User: How can a nanobody grip a site where greasy aromatic side chains sit among charged ones, spread over helices and loops? The target is a DUF6148 family protein from Arcobacteraceae, possibly just one domain.

Target: MAAWTLAEAKDFLKIWLDCEKSIAQNQAYEINGKSFTKANAAHIRKQVDFWKTEVERLEESQRTGKPSRRGPVMKRVRFLND

Starting nanobody: QVQLQESGGGLVQPGGSLRLSCAASGSIPYIINMGWYRQAPGKQREQVATIFSIGTIKYADSVKGRFTISRDNAKNTVYLQMNSLKPEDTAVYYCNAQYFLDEEDAGESWGQGTQVTVSS

Here is the predicted structure of the unmutated complex.
Amino acid sequence: MAAWTLAEAKDFLKIWLDCEKSIAQNQAYEINGKSFTKANAAHIRKQVDFWKTEVERLEESQRTGKPSRRGPVMKRVRFLND
Amino acid sequence: QVQLQESGGGLVQPGGSLRLSCAASGSIPYIINMGWYRQAPGKQREQVATIFSIGTIKYADSVKGRFTISRDNAKNTVYLQMNSLKPEDTAVYYCNAQYFLDEEDAGESWGQGTQVTVSS
Repeated sequence: MAAWTLAEAKDFLKIWLDCEKSIAQNQAYEINGKSFTKANAAHIRKQVDFWKTEVERLEESQRTGKPSRRGPVMKRVRFLND
Repeated sequence: QVQLQESGGGLVQPGGSLRLSCAASGSIPYIINMGWYRQAPGKQREQVATIFSIGTIKYADSVKGRFTISRDNAKNTVYLQMNSLKPEDTAVYYCNAQYFLDEEDAGESWGQGTQVTVSS
């Protein structure tokens, strides 16, 4: 089921993009008491890419009135037995 | 890979309280969100409470004001404090985590579920 709305996904994307801009300028960025720095660049990039894809998916769904998927594409993680 | 273990379910009277715990173990990757879902017999699984990596929290309307999600990052554990329980809250509660995999994909793990029963 929908874990987040288009509006929420856009908010998340904006926050992560602002974070990325700050670390590109060698500045720390704080989100709800958590500090992100250039050392976190890989993590921040993954969040930006994820939420950008989510916004695009949800905008497409809203435009067509049809779900393109039931949620973001996730690989099911299994425990390997030998 | 992230393994999730729920605890804290049980049988409780209407108006009672329970606290669920979900401990994450294994190699802990960058988290997108963690939270709780529930499934009652004959119903689809529904979101109950989700906490995102930036600290934003989302609750289902039916539990807002009664349930509280919290996170202990030092223990990689999320909690669901359930107060003022109603028979409608009876369900299997599942912990869920969505996170990044090392190879540019996103992954998802579910716990095995813990039964919460609110008898009227």

Expert: It has to cover nonpolar surface while leaving polar groups with partners or water. Every structure and binding outcome here is a prediction from a modelled interface, not a measurement. Each round mutates the binder, beginning from the best version so far, the working design.

User: The first round is S27->G with L101->T. S27 in CDR1 has no stable contact, while L101 in CDR3 rests against target K75. Is predicted binding more or less avid?

Expert: Apparently neither, so the working design stays. T101 only grazes target K46. Binder Y37 gains a hydrogen bond to target R70, but backbone bonds to target N32 and K75 disappear, so gains and losses may cancel.

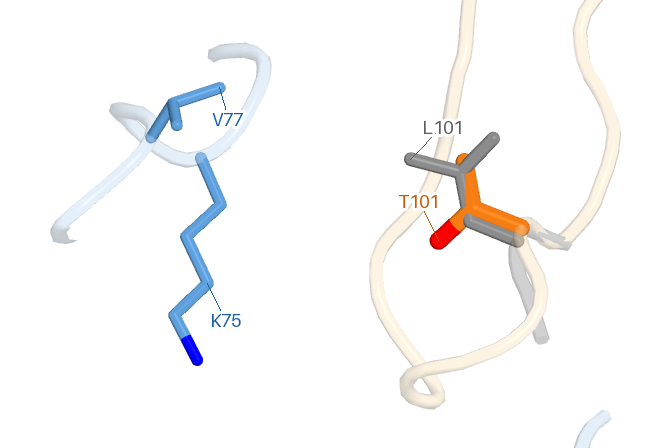
L101->T near target K75 and V77, with the old side chain gray, the new one orange and target residues blue. Only one of the repeated predictions is pictured each time, with dashes for its possible hydrogen bonds; a bond that most other predictions lack is treated as absent in the text.

User: Evaluate P29->S, at a CDR1 position without a lasting target contact: is the predicted binder better, worse or equivalent?

Expert: Worse, as modelled, so it is dropped. Serine makes no lasting contact either, and the contacts do not explain the loss.

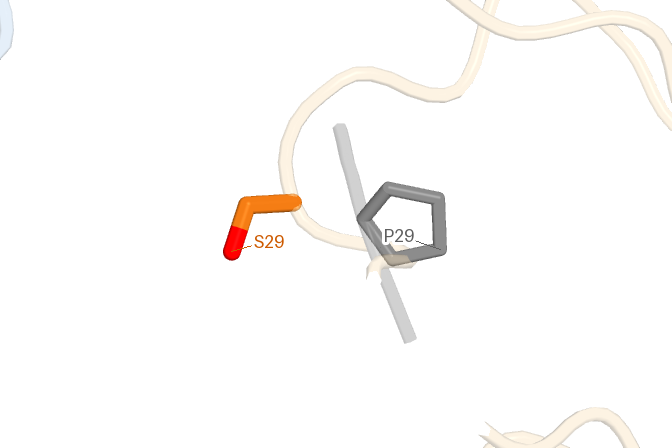
P29->S, with no target residue close enough to draw.

User: Binder F100 lies against target K46, Q47 and F50, while binder A106 touches target M74 and pairs backbones with K75. Would F100->S with A106->G hold more firmly in the model?

Expert: No, it is predicted to hold less firmly. The pose shifts, S100 keeps only target K46, and G106 disengages. Losing the ring and loosening CDR3 could each contribute.

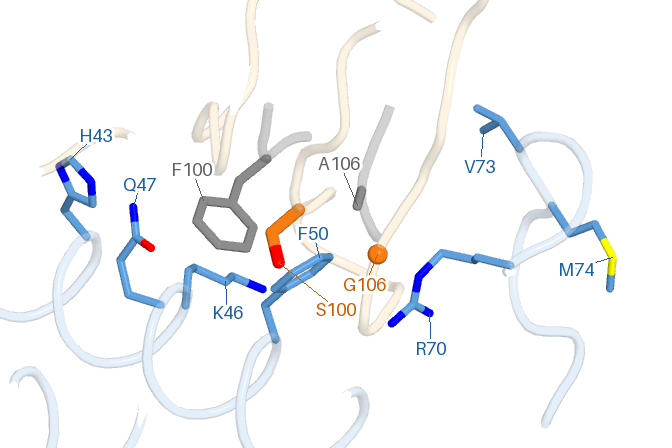
F100->S and A106->G with target K46, Q47, F50 and M74.

User: Next come A106->Q and G107->D. A106 has that same backbone pairing, and G107 brushes target M74, K75 and V77. Should we expect binding to be kept, gained or lost?

Expert: Some loss is expected. In a shifted pose, Q106 meets target F50 and D107 finds no steady partner. The larger side chains may pull CDR3 away from the target's loop around M74.

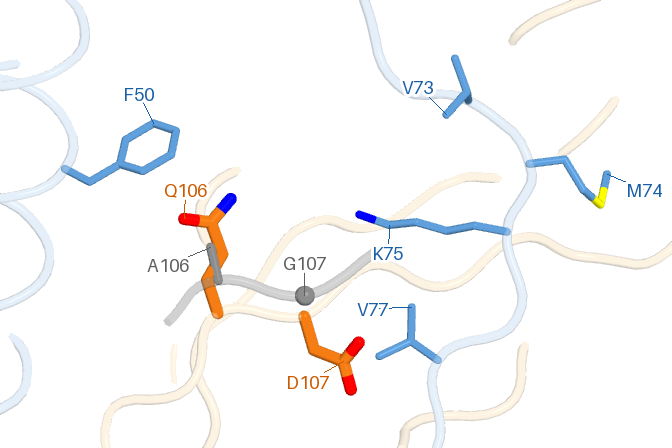
A106->Q and G107->D with target F50, M74, K75 and V77.

User: Binder Y30 touches target H43, and binder A106 still meets target M74 and K75. After Y30->F with A106->G, is modelled binding more or less avid?

Expert: Less avid, the prediction suggests. No reliable pose emerges, so new contacts cannot be described. Every variant replacing A106 so far fares worse, although none changes it alone.

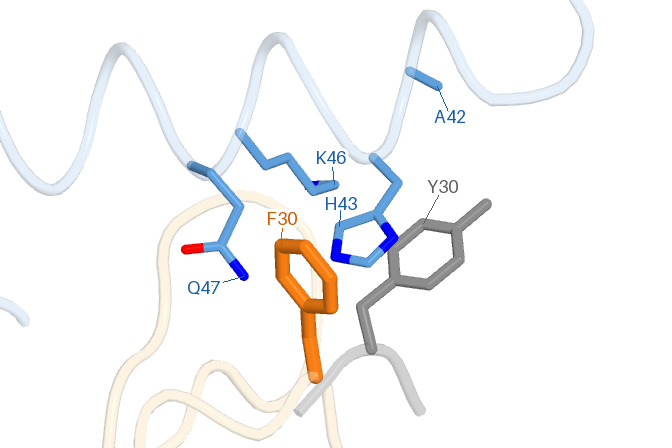
Y30->F with target H43, K46 and Q47.

User: Evaluate Y30->F with I54->V. Y30 touches target H43, while I54 in CDR2 nestles among target F12, I15, W16 and I31 and makes a backbone hydrogen bond to N32. Better, worse or equivalent?

Expert: A better predicted binder, and it becomes the working design. The pose shifts, and F30 reaches target W16, H43 and Q47. V54 keeps its nonpolar neighbours without the hydrogen bond, and binder I32 gains target W4 and W51. The shorter valine may let the loops settle differently, but this round cannot divide the credit.

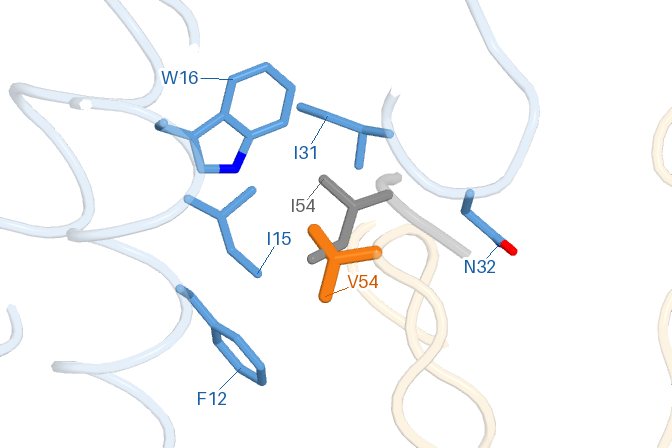
I54->V with target F12, I15, W16, I31 and N32.

User: Binder N33 in CDR1 just skims target A3 and W4. Would N33->D be expected to hold more firmly?

Expert: No, far less firmly, by prediction. D33 still skims target W4, but the pose moves and binder F30 loses target W16 and Q47. A negative charge may be costly to shield from water beside that tryptophan, so even a light contact can be sensitive.

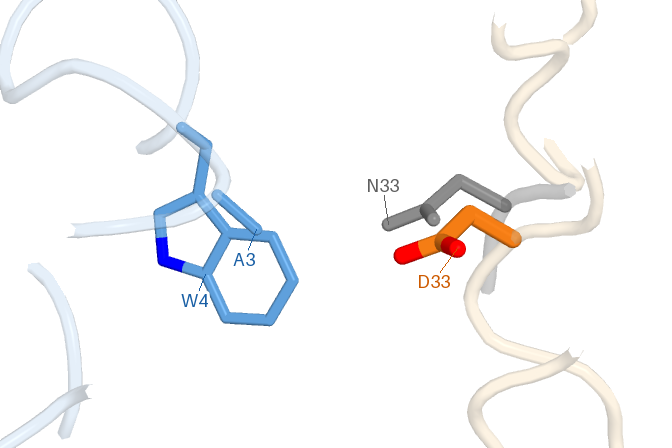
N33->D with target A3 and W4.

User: What about N33->E with F52->P? N33 skims target A3 and W4, while F52 in CDR2 presses against both and target F12. Is binding expected to hold, rise or fall?

Expert: It is expected to fall sharply, with no dependable pose. Glutamate repeats the negative charge, while proline removes an aromatic face and constrains the backbone. Either could be responsible.

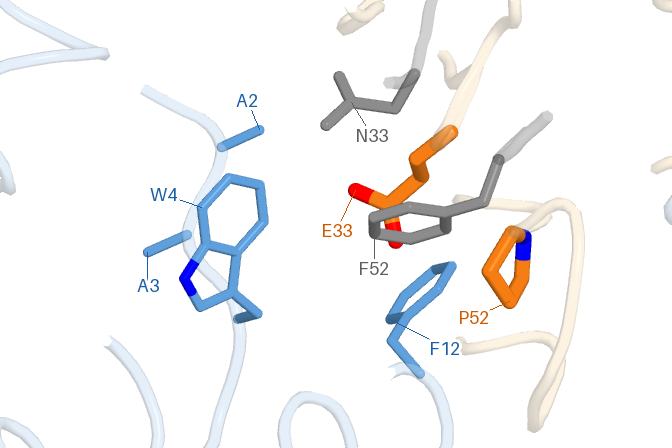
F52->P and N33->E with target A3, W4 and F12.

User: Binder F30 covers target W16, H43 and Q47, and binder S53 makes a backbone hydrogen bond to target N32. After F30->V with S53->L, is predicted binding more or less avid?

Expert: Far less avid, it seems, and the model cannot place the binder with confidence. Valine may be too short to replace the ring, or leucine may crowd the CDR2 turn.

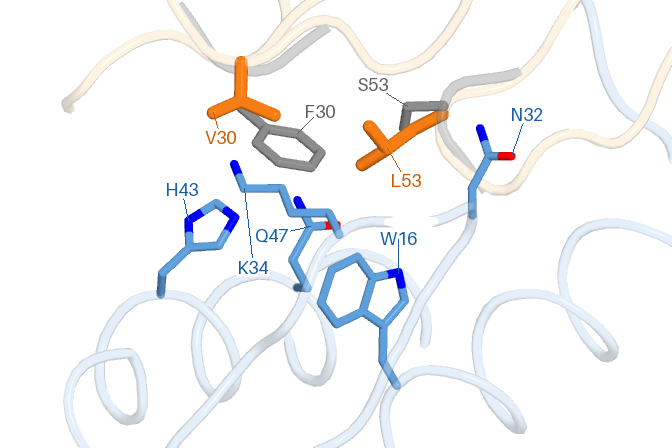
F30->V and S53->L, laid onto the earlier design's pose, with target W16, N32, H43 and Q47.

User: Evaluate P29->S with F30->Y. P29 has no steady partner, and F30 still covers target W16, H43 and Q47. Better, worse or equivalent?

Expert: A better binder in the model, and both mutations carry forward. S29 grazes target H43, Y30 meets target H43 and K46, and binder F100 picks up target Q47. Since P29->S alone was unfavourable, context seems to matter. This design differs from that earlier variant only by I54->V, which supports a benefit from the valine.

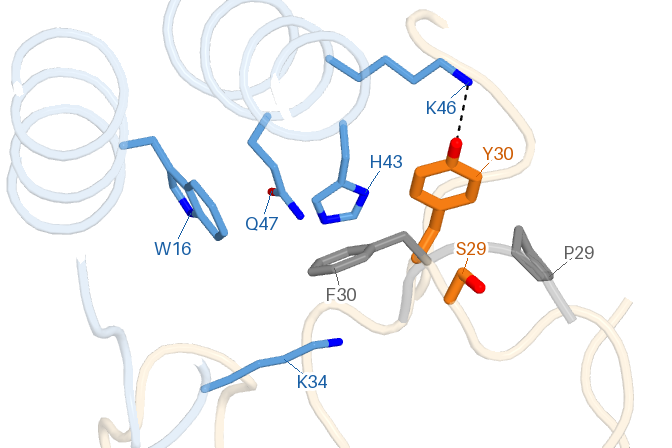
F30->Y and P29->S with target W16, H43, K46 and Q47.

User: Binder Q98 in CDR3 now hydrogen-bonds to the backbone of target M1 and A3. Would Q98->M give a firmer predicted hold?

Expert: Yes, a firmer hold is predicted, and M98 joins the working design. In a shifted pose it fits among target A3, W4, R70 and P72, while binder framework residue Y37 touches target M1 and hydrogen-bonds to R70. A flexible nonpolar chain probably fills this space better than an amide, repaying the lost hydrogen bonds.

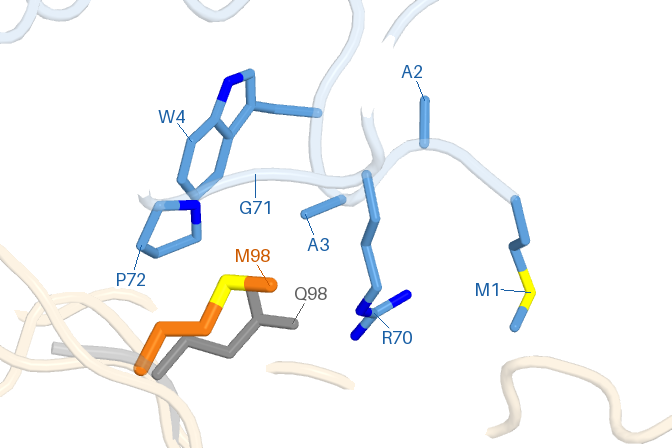
Q98->M with target M1, A3, W4, R70 and P72.

User: In CDR2, binder G55 brushes target N32, and binder T56 leans on target F12. Is G55->A with T56->A expected to keep, gain or lose binding?

Expert: It is expected to lose a great deal, and no trustworthy pose remains. The turn may need glycine's backbone freedom, or alanine may cover target F12 less well than threonine.

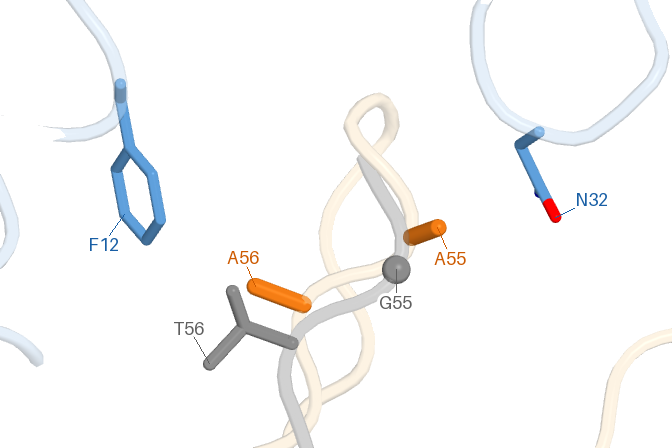
T56->A and G55->A with target F12 and N32.

User: Binder Y30 now lies against target W16, H43 and Q47, with binder G55 still brushing target N32. After Y30->F with G55->R, is computed binding more or less avid?

Expert: Far less avid, as computed. F30 keeps the same partners and R55 hardly touches target N32, but the pose shifts and binder F100 loses target K46. Because F30 appeared in an earlier improvement, suspicion falls on replacing the glycine, though that is not isolated.

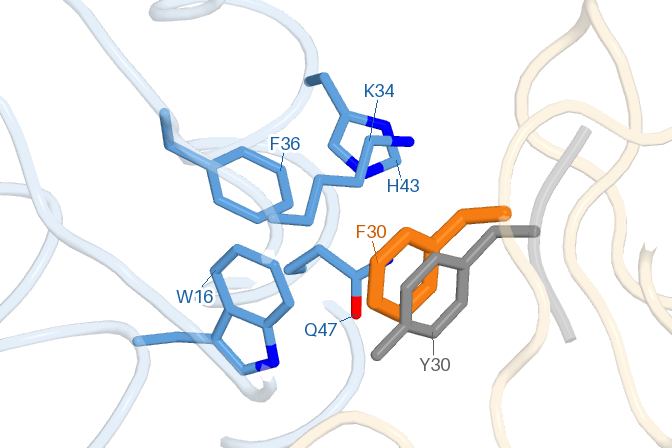
Y30->F with target W16, H43 and Q47.

User: Evaluate F52->E with M98->Q. F52 sits against target W4 and F12, and M98 against target A3, W4, R70 and P72. Better, worse or equivalent?

Expert: A far worse predicted binder, with no credible pose. Glutamine undoes an earlier gain, and glutamate puts a charge where a ring met other rings. Both plausibly strip nonpolar cover from target W4.

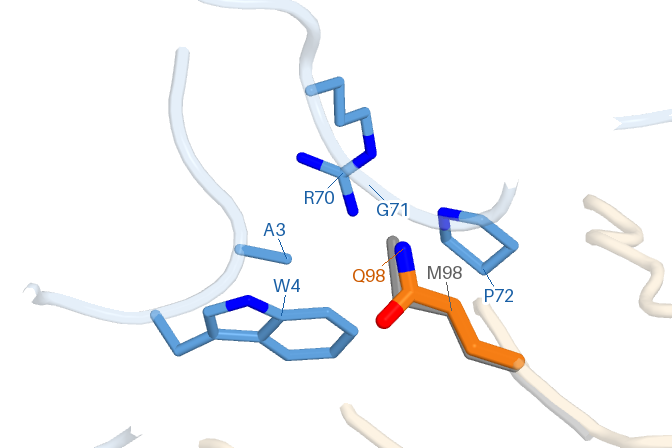
M98->Q, laid onto the earlier design's pose, with target A3, W4, R70 and P72.

User: Binder F100 spans target H43, K46, Q47 and F50, while binder G107 skims target P72 and M74. Would F100->G with G107->H hold more firmly in the model?

Expert: No, the predicted hold is far weaker. G100 has no stable contact, H107 merely grazes target K75, and the shifted pose breaks the hydrogen bonds from binder Y37 and N96 to target R70. Removing the ring from the helix is a likely cause, though histidine's bulk may contribute.

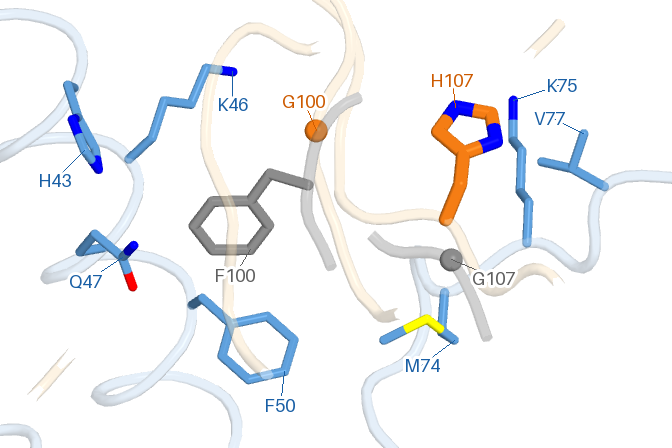
F100->G and G107->H with target H43, K46, Q47, F50 and K75.

User: Take M98->Y with G107->F. M98 contacts target A3, W4, R70 and P72, and G107 skims target P72 and M74. Is binding expected to be kept, gained or lost?

Expert: A loss is expected. The pose moves, Y98 retains only target W4, and F107 brushes target V73, M74 and R76. Binder Y37 and N96 again let go of target R70. Rigid rings may fit poorly where methionine and glycine could adapt.

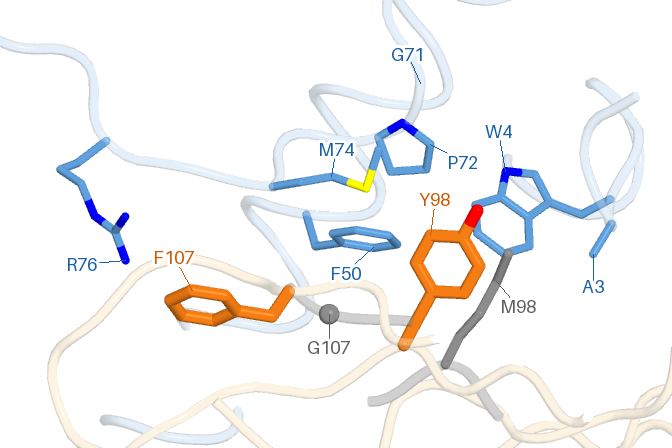
M98->Y and G107->F with target W4, P72, M74 and R76.

User: In CDR1, binder Y30 meets target W16, H43 and Q47, and binder I32 meets target W4, F50 and W51. After Y30->F with I32->T, is predicted binding more or less avid?

Expert: Much less avid, by prediction, and the pose is unresolved. Threonine's hydroxyl probably suits that aromatic cluster poorly, although the change at position 30 may share the blame.

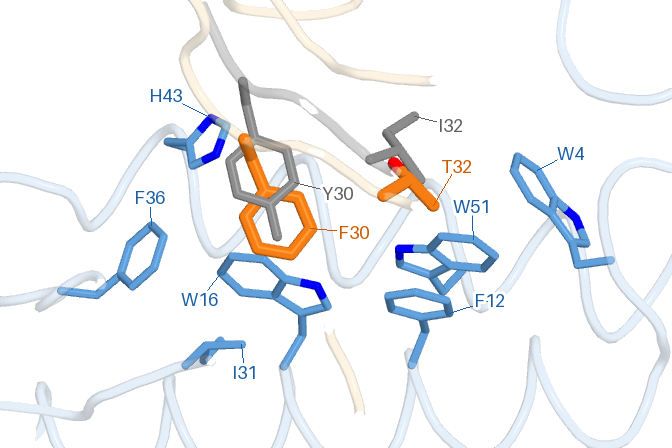
Y30->F and I32->T with target W4, W16, H43 and W51.

User: Evaluate S53->T with F100->V. S53 has a backbone hydrogen bond to target N32, and F100 spans target H43, K46, Q47 and F50. Better, worse or equivalent?

Expert: A worse binder, as modelled, so the working design stands. In a shifted pose, T53 touches target W16 instead of bonding to N32, and V100 keeps only target K46 and F50. Valine seems to lack the ring's reach, though the lost bond may also matter.

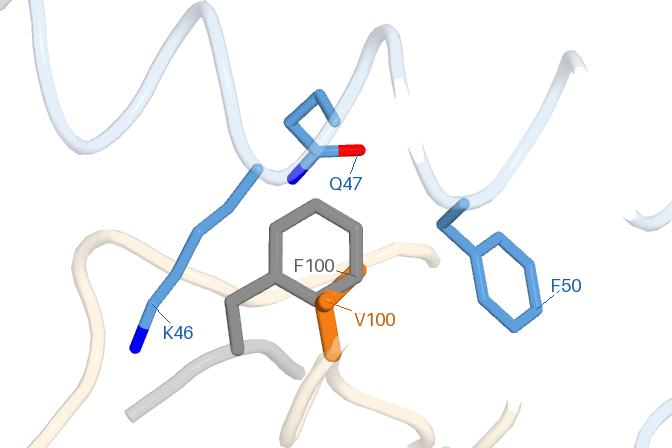
F100->V, with the old binder laid onto the new pose, beside target K46, Q47 and F50.

User: Which design comes out best, and what does this target want from a binder?

Expert: The best carries P29->S, I54->V and Q98->M. It is predicted to bind far better than the start, with a confidently modelled interface.

Final nanobody: QVQLQESGGGLVQPGGSLRLSCAASGSISYIINMGWYRQAPGKQREQVATIFSVGTIKYADSVKGRFTISRDNAKNTVYLQMNSLKPEDTAVYYCNAMYFLDEEDAGESWGQGTQVTVSS

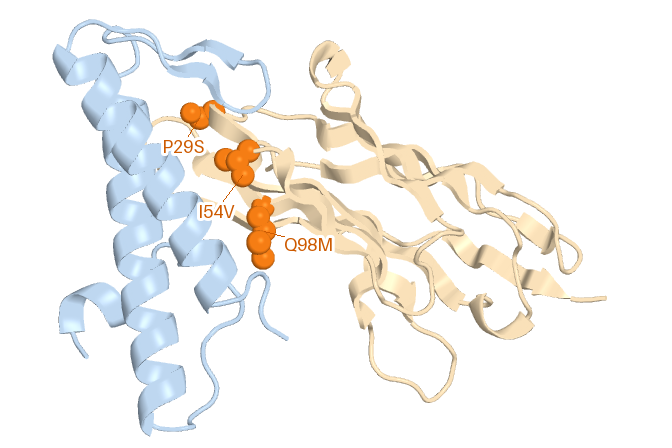
The final complex, with the target pale blue, the binder pale orange and side chains that differ from the start as orange spheres.

The predictions favor well-fitted nonpolar side chains over the target's aromatic patches. Binder position 54 suits a compact valine against target F12, I15, W16 and I31, and binder position 98 suits a flexible methionine between target W4 and P72. Binder I32 and F52 also cover target W4, while the rings of binder Y30 and F100 lie along the target helix bearing H43 and Q47. Support for keeping those residues comes from paired mutations, so it is less direct.

Around this core, the models favor polar partners. Binder K58 forms a salt bridge with target E8, and binder Y37, N96 and E108 engage target R70, although none of these binder positions is varied.

The predictions argue against a negative charge at binder position 33. More tentatively, they argue against polar replacements at 32 or 52, shrinking F100, a rigid ring at 98, enlarging S53, or replacing the binder's small G55, A106 and G107.